The target is an endonuclease domain-containing protein from Phenylobacterium sp., possibly just one domain of it. The site is a helix with an exposed hydrophobic face and acidic residues at one end, together with a neighbouring strand.

Target sequence: MTEPEVMLWSRLRRRLPDEPVFRRQHPVGVYILDFFCPTARLAVEIDGHLHGEDAQRAHDERRDRWLVSQSLVVQRITASSVFEDVDEIADGLRILAASLAGQKP

The starting design, an 82-residue minibinder: MEKEEKIKKLAKLAKKAKSGETLFHILIAIAILKKDPEQAELSMELHDKYKDKEDYLDKLMKILERYMNGESFEEAVKEVLQ

This is the structural model for those sequences.
């Protein structure tokens, strides 16, 4: 795992009462998600490349489109954001996951 | 954690969204916390009309910025879409 993945996982791995649980390195189809919350169907992807790499961006867009077609909500986060704001990102992800898990189809 | 704090954290997460689909779901989460069905309905309307447009994310980001600066959601939507 990259350093930003380690930082974010250290926050998301906590099992809090009545909160959705996150998993790491979760397979969906041909892809392996950095993090996944099953009850929320929330995929979290850390951008492992510097901002602006065109070939990687095209691959990420195709991957995200396919994940959305599988009824997943995809939150892609840059590594720089994780370095700056990991606690706020983790808190936001937990709040989003709780909202998604409470919604009915 | 208080409702207003949760909304603030969701808004911070929304500013990092890389797709209009993700931002749409965050806006719905905010509407649920605020118990604001008009915001939810407007958000769903925007999604239905604009989700396939290339500028969908840009439009939602502008709406979010106005909303977080104190405009009502309806006013923010009207301003961005006119």

The binder's first helix lies along target residues Glu88 to Leu96, while the following loop and second helix meet the strand from Val73 to Arg76. All structures and binding effects described here are computed, and none has been measured in a laboratory. Each round mutates the best design so far and is compared with it.

## Round 1

What does M1L+L13K do? The variant ranks far lower, has no reliable pose, and is dropped. Binder Met1 only grazes target Ile95, whereas Leu13 sits against target Gln75, Gly92, Leu93 and Leu96. Burying a charge in that mostly hydrophobic patch is the likelier problem, though the mutations are not tested separately.

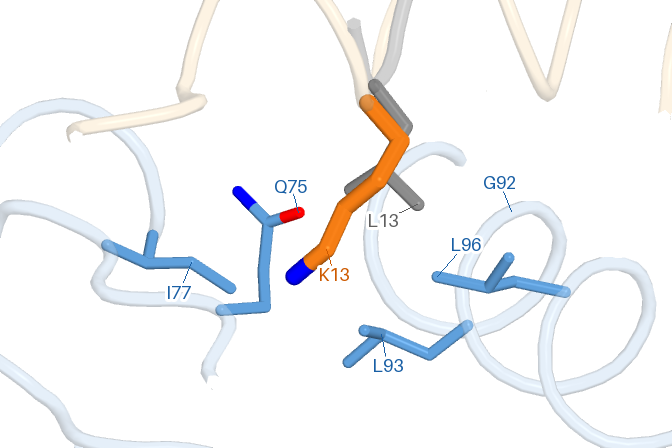
L13K laid onto the earlier pose near target Gln75, Gly92, Leu93 and Leu96, with the old side chain gray, the new one orange and target residues blue. Each close-up shows one of several predicted models, with close polar atoms joined by dashes; the discussion ignores those that don't recur across predictions.

## Round 2

How does K6W+T22L fare? The model finds it far less likely to bind and cannot place it with confidence. Binder Lys6, in the first helix, rests on target Ile95. Thr22, in the second, hydrogen-bonds to the backbone of target Val74, which a leucine side chain cannot do. Tryptophan's bulk could also be responsible. Neither is kept.

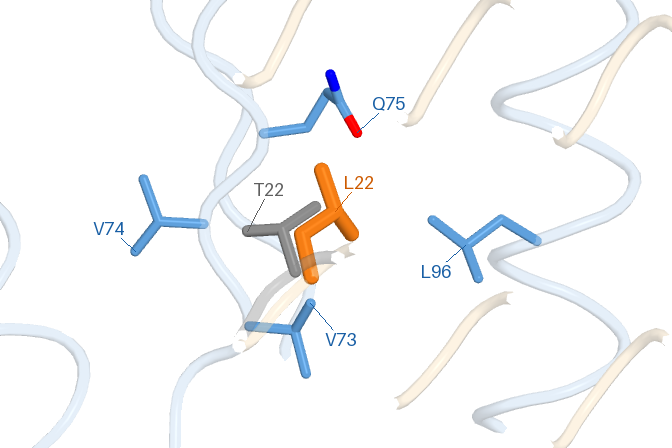
T22L laid onto the earlier pose beside target Val73, Val74 and Gln75.

## Round 3

What about K18S+T22S? This pair ranks higher and is carried forward. In the binder's loop, Ser18 still touches target Arg76, without putting a positive charge beside it. Ser22 keeps the hydrogen bond to the target's Val74 backbone, although it and binder Leu13 stop packing against target Gln75. Less repulsion or less crowding might explain the gain, so neither serine gets sole credit.

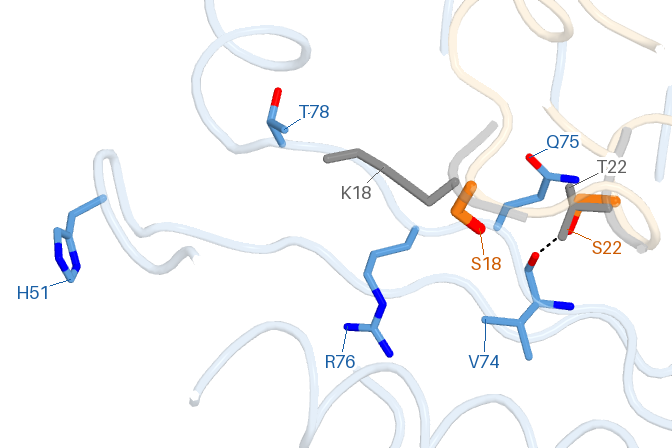
K18S+T22S beside target Val74, Gln75 and Arg76.

## Round 4

What follows from L10Y? It is expected to hurt badly, and no dependable pose emerges. Binder Leu10, in the first helix, lies against target Ile95 and Leu96. A large ring with a polar tip probably does not fit there, so leucine stays.

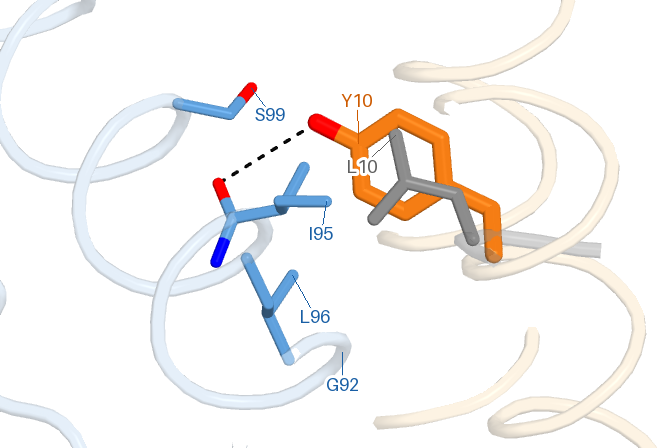
L10Y near target Gly92, Ile95, Leu96 and Ser99.

## Round 5

How does K9H+K16R compare? It ranks lower and is set aside. In the first helix, binder Lys9 forms salt bridges with target Glu88 and Asp91, while His9 offers only packing and a hydrogen bond to Glu88. Arg16 still rests on target Ser81 and Ile89 but lacks Lys16's salt bridge to Asp85. Either loss of charge pairing could matter.

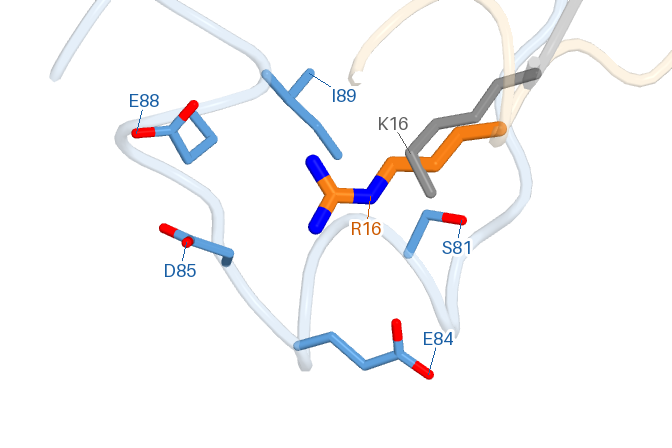
K16R among target Ser81, Asp85, Glu88 and Ile89.

## Round 6

What is the effect of S18D? The ranking is essentially unchanged, and Ser18 remains. Aspartate might seem a natural partner for target Arg76, but it simply packs there as serine does, without forming a salt bridge.

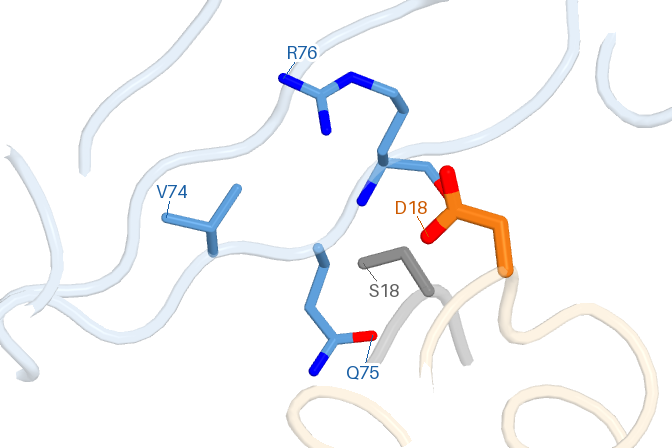
S18D beside target Val74, Gln75 and Arg76.

## Round 7

Does K12S change anything? By the model, binding is about as likely as before, so lysine is retained. In the first helix, binder Lys12's salt bridge with target Glu88 gives way to simple contact from serine, and binder Lys9 now packs on Glu88 too. This salt bridge appears dispensable.

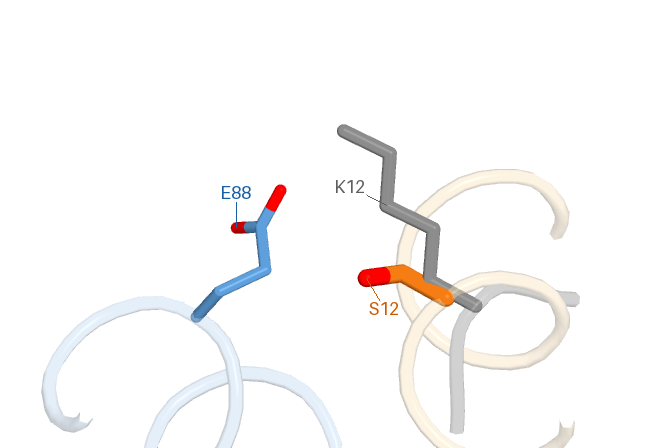
K12S next to target Glu88.

## Round 8

Where does M1D rank? It comes out about level and is not adopted. Binder Met1 only brushes target Ile95, and Asp1 makes no lasting contact. Binder Lys9 also loses its salt bridge to target Glu88, at no evident cost.

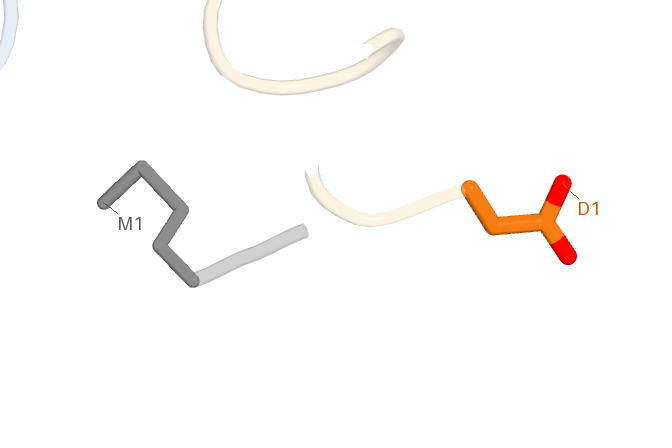
M1D, with the old binder laid onto the new pose and no target residue close enough to draw.

## Round 9

What happens with L13V? The design ranks far lower, with no trustworthy pose, and is discarded. Binder Leu13 covers target Gly92, Leu93 and Leu96. Glycine has no side chain and leaves a hollow on the helix, which the shorter valine may be unable to fill.

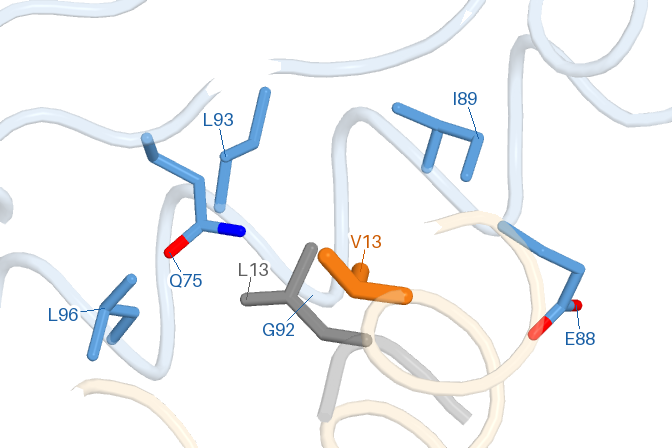
L13V facing target Ile89, Gly92, Leu93 and Leu96.

## Round 10

How does K6I turn out? It is expected to hurt, so Lys6 stays. Both side chains pack against target Ile95, and the contacts do not explain the difference.

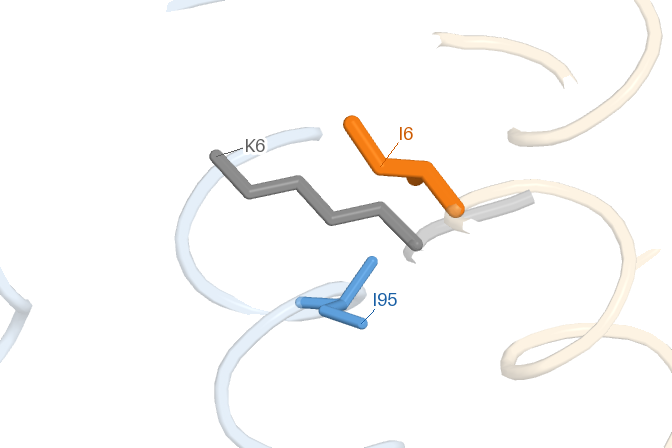
K6I against target Ile95.

## Round 11

What does the model make of L13I? It ranks the variant lower, and leucine is kept. Binder Ile13 touches target Gly92 and Leu96 and gains Ile89, but misses Leu93. Like valine, isoleucine branches close to the backbone, which may limit its reach into the hollow.

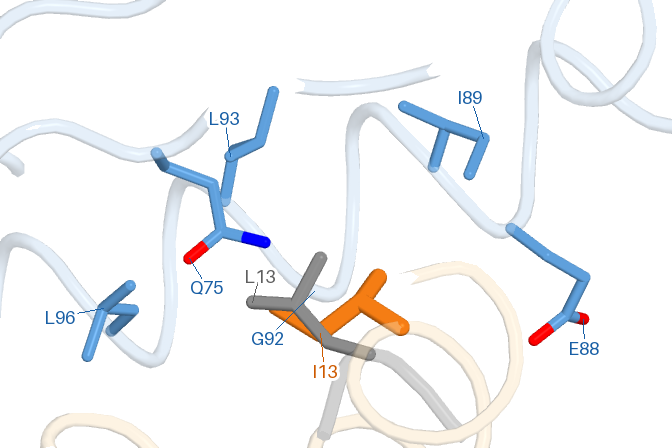
L13I facing target Ile89, Gly92, Leu93 and Leu96.

## Round 12

What comes of A40K? The model rates this variant far more likely to bind, and it becomes the best design so far. Position 40 lies in the binder's third helix, and neither residue makes steady contact with the target. Contacts cannot account for the gain; an effect on the binder's own fold or charge is only a guess.

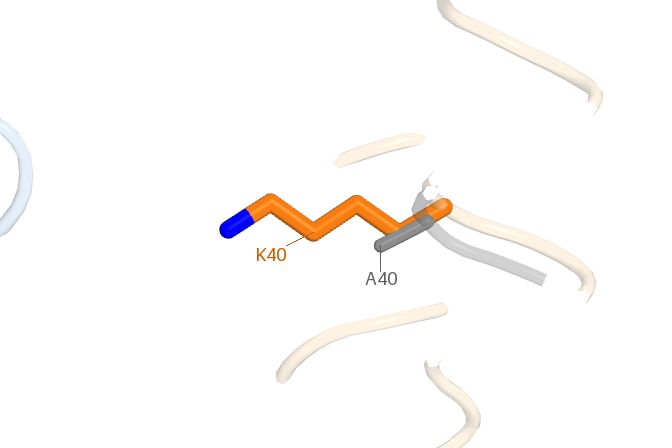
A40K, with no target residue close enough to draw.

## Round 13

How does A17W perform? It ranks lower and goes no further. Binder Ala17, in the loop, has no steady target contact, and tryptophan only skims target Arg76 and Thr78. Binder Lys16 gains a salt bridge to target Glu84, but Ser22 loses its hydrogen bond to the target's Val74 backbone. The large ring may push the loop out of place.

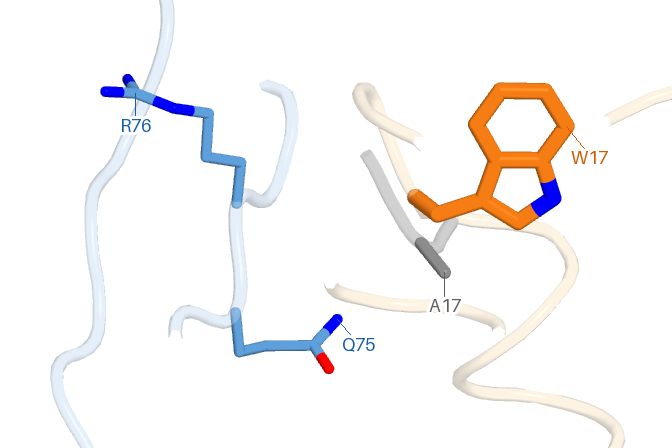
A17W near target Gln75 and Arg76.

## Round 14

What does L10V bring? Binding becomes less likely, by the model, and Leu10 stays. Binder Val10 touches target Leu96 but no longer Ile95, and binder Lys16 loses contact with target Ile89. Together with the tyrosine result, this suggests that position 10 needs something close to leucine in size.

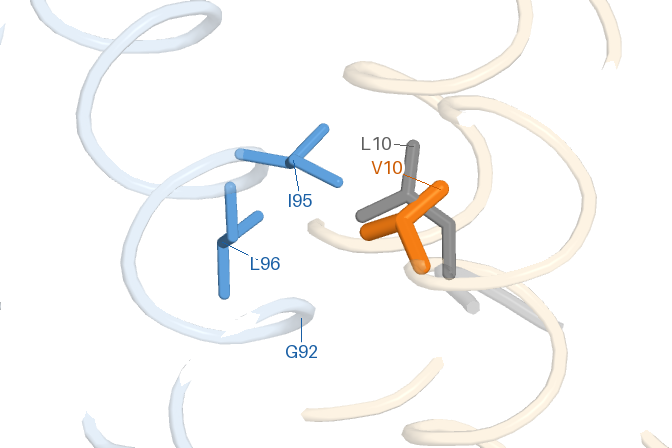
L10V near target Gly92, Ile95 and Leu96.

## Round 15

Where does L13F land? It ranks about the same, so leucine is left in place. Binder Phe13 keeps target Gly92 and Leu93, trading Leu96 for Ile77 and Ile89, while binder Lys9 loses its salt bridge to target Glu88. The hollow seems to accept a larger hydrophobic side chain that, like leucine, reaches Leu93.

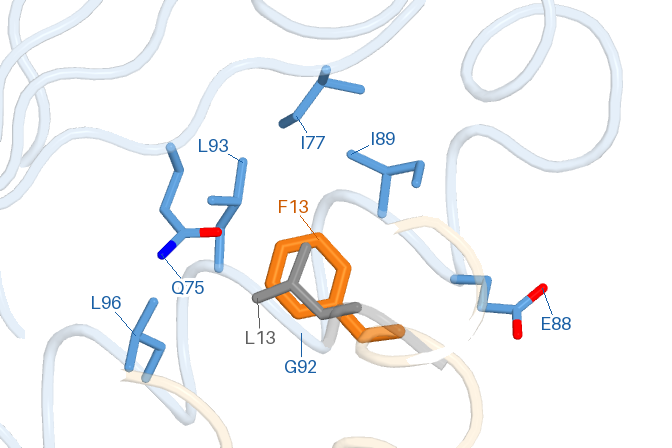
L13F among target Ile77, Ile89, Gly92, Leu93 and Leu96.

## Round 16

What is the outcome of K9N? The mutation is expected to hurt and is not kept. Binder Asn9 merely touches target Asp91, giving up lysine's salt bridges and its packing on Ile95. Binder Ser22 also loses its hydrogen bond to target Val74. Lysine probably suits this spot because its tip pairs with acids while its stem covers a hydrophobic neighbour.

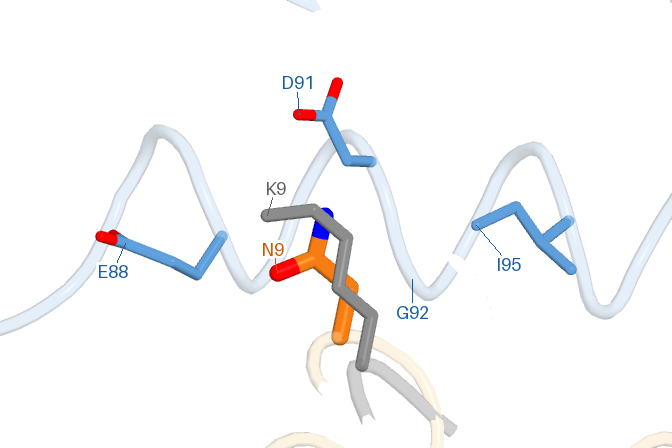
K9N near target Glu88, Asp91 and Ile95.

## Round 17

How does S22R measure up? It ranks lower, and serine stays. Binder Arg22 gains a salt bridge to target Asp64, a backbone hydrogen bond to Gln75, and packing on Gln75 and Arg76. However, it loses the Val74 hydrogen bond and brings positive charge close to Arg76, while binder Glu21 leaves target Val68. These costs apparently outweigh the new contacts.

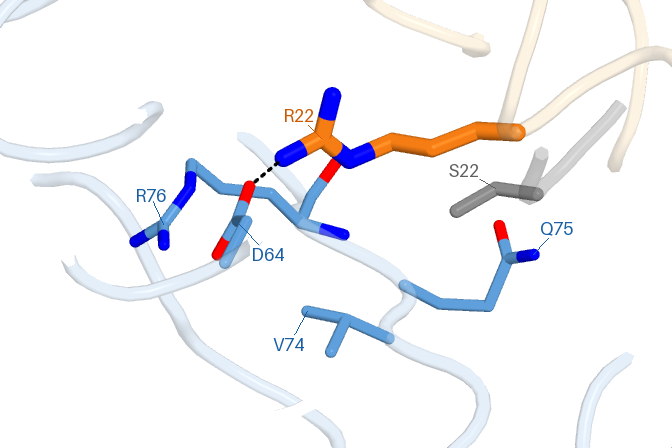
S22R among target Asp64, Val74, Gln75 and Arg76.

## Round 18

What results from A17V? It is expected to help and is carried forward. Unlike alanine, binder Val17 lightly touches target Gln75, Arg76 and Ile77. Its neighbours change more: binder Lys16 gains a backbone-to-backbone hydrogen bond with target Thr78, and Ser18 hydrogen-bonds to target Asp47. Valine favors an extended backbone and may settle the loop against the strand without tryptophan's bulk.

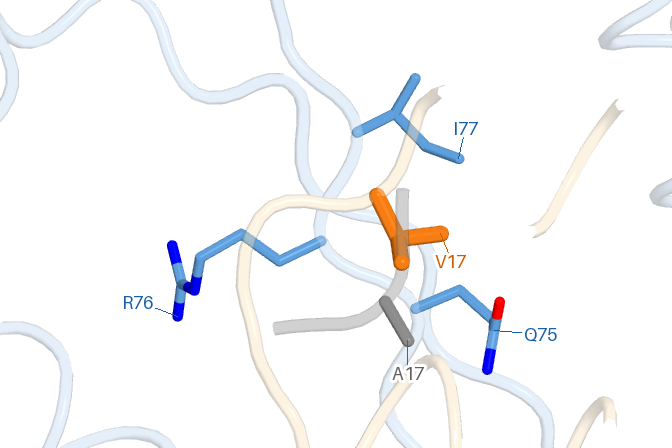
A17V beside target Gln75, Arg76 and Ile77.

## Round 19

How does S22D+A29T rank? It comes out lower and is dropped. By now, binder Ser22 hydrogen-bonds to the target backbone at both Val74 and Arg76. Asp22 keeps the Arg76 bond and the contacts with Gln75 but loses Val74, and the loop's bonds to target Thr78 and Asp47 disappear. In the second helix, Thr29 packs on target Leu96 and Ser99, which alanine only grazes. Either mutation could be unsettling the loop.

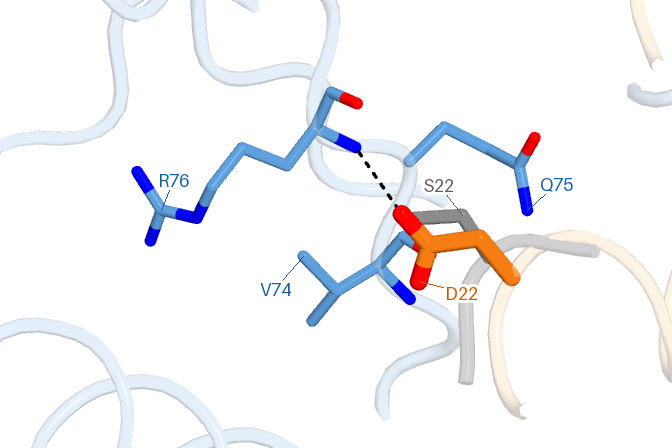
S22D beside target Val74, Gln75 and Arg76.

## What this target wants

The best design overall comes from round 18 and carries A17V+K18S+T22S+A40K. It ranks far higher than the start, and its predicted interface is confident.

Final sequence: MEKEEKIKKLAKLAKKVSSGESLFHILIAIAILKKDPEQKELSMELHDKYKDKEDYLDKLMKILERYMNGESFEEAVKEVLQ

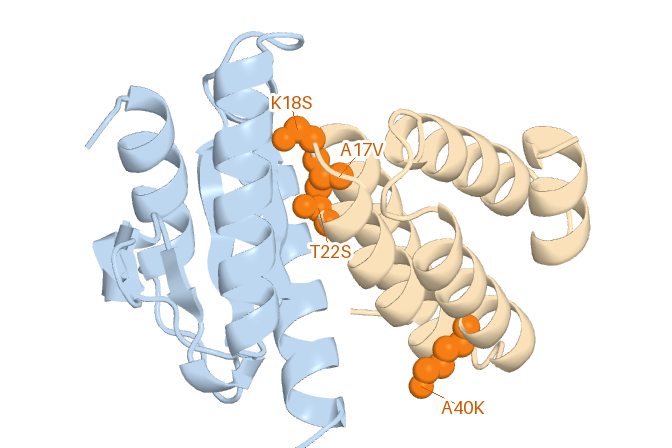
The final complex, with the target pale blue, the binder pale orange and the side chains that differ from the start as orange spheres.

Along the target helix, the predictions favor leucine at binder position 10, against Ile95 and Leu96, and leucine or phenylalanine at 13, over Gly92 and Leu93. They favor keeping binder Lys9 near target Glu88 and Asp91, and Lys6 on Ile95. Binder positions 1 and 12 appear more forgiving.

Along the target strand, they favor compact binder residues that allow backbone hydrogen bonding: valine at 17, serine at 18 (aspartate ranks about the same), and serine at 22, whose hydroxyl meets the target backbone at Val74. Lysine at binder position 40 is strongly favored, for reasons the contacts do not reveal.

The predictions argue against valine or tyrosine at binder position 10, valine, isoleucine and probably a charge at 13, isoleucine at 6, asparagine at 9, tryptophan at 17, and replacements at 22 that give up the hydrogen bond to target Val74.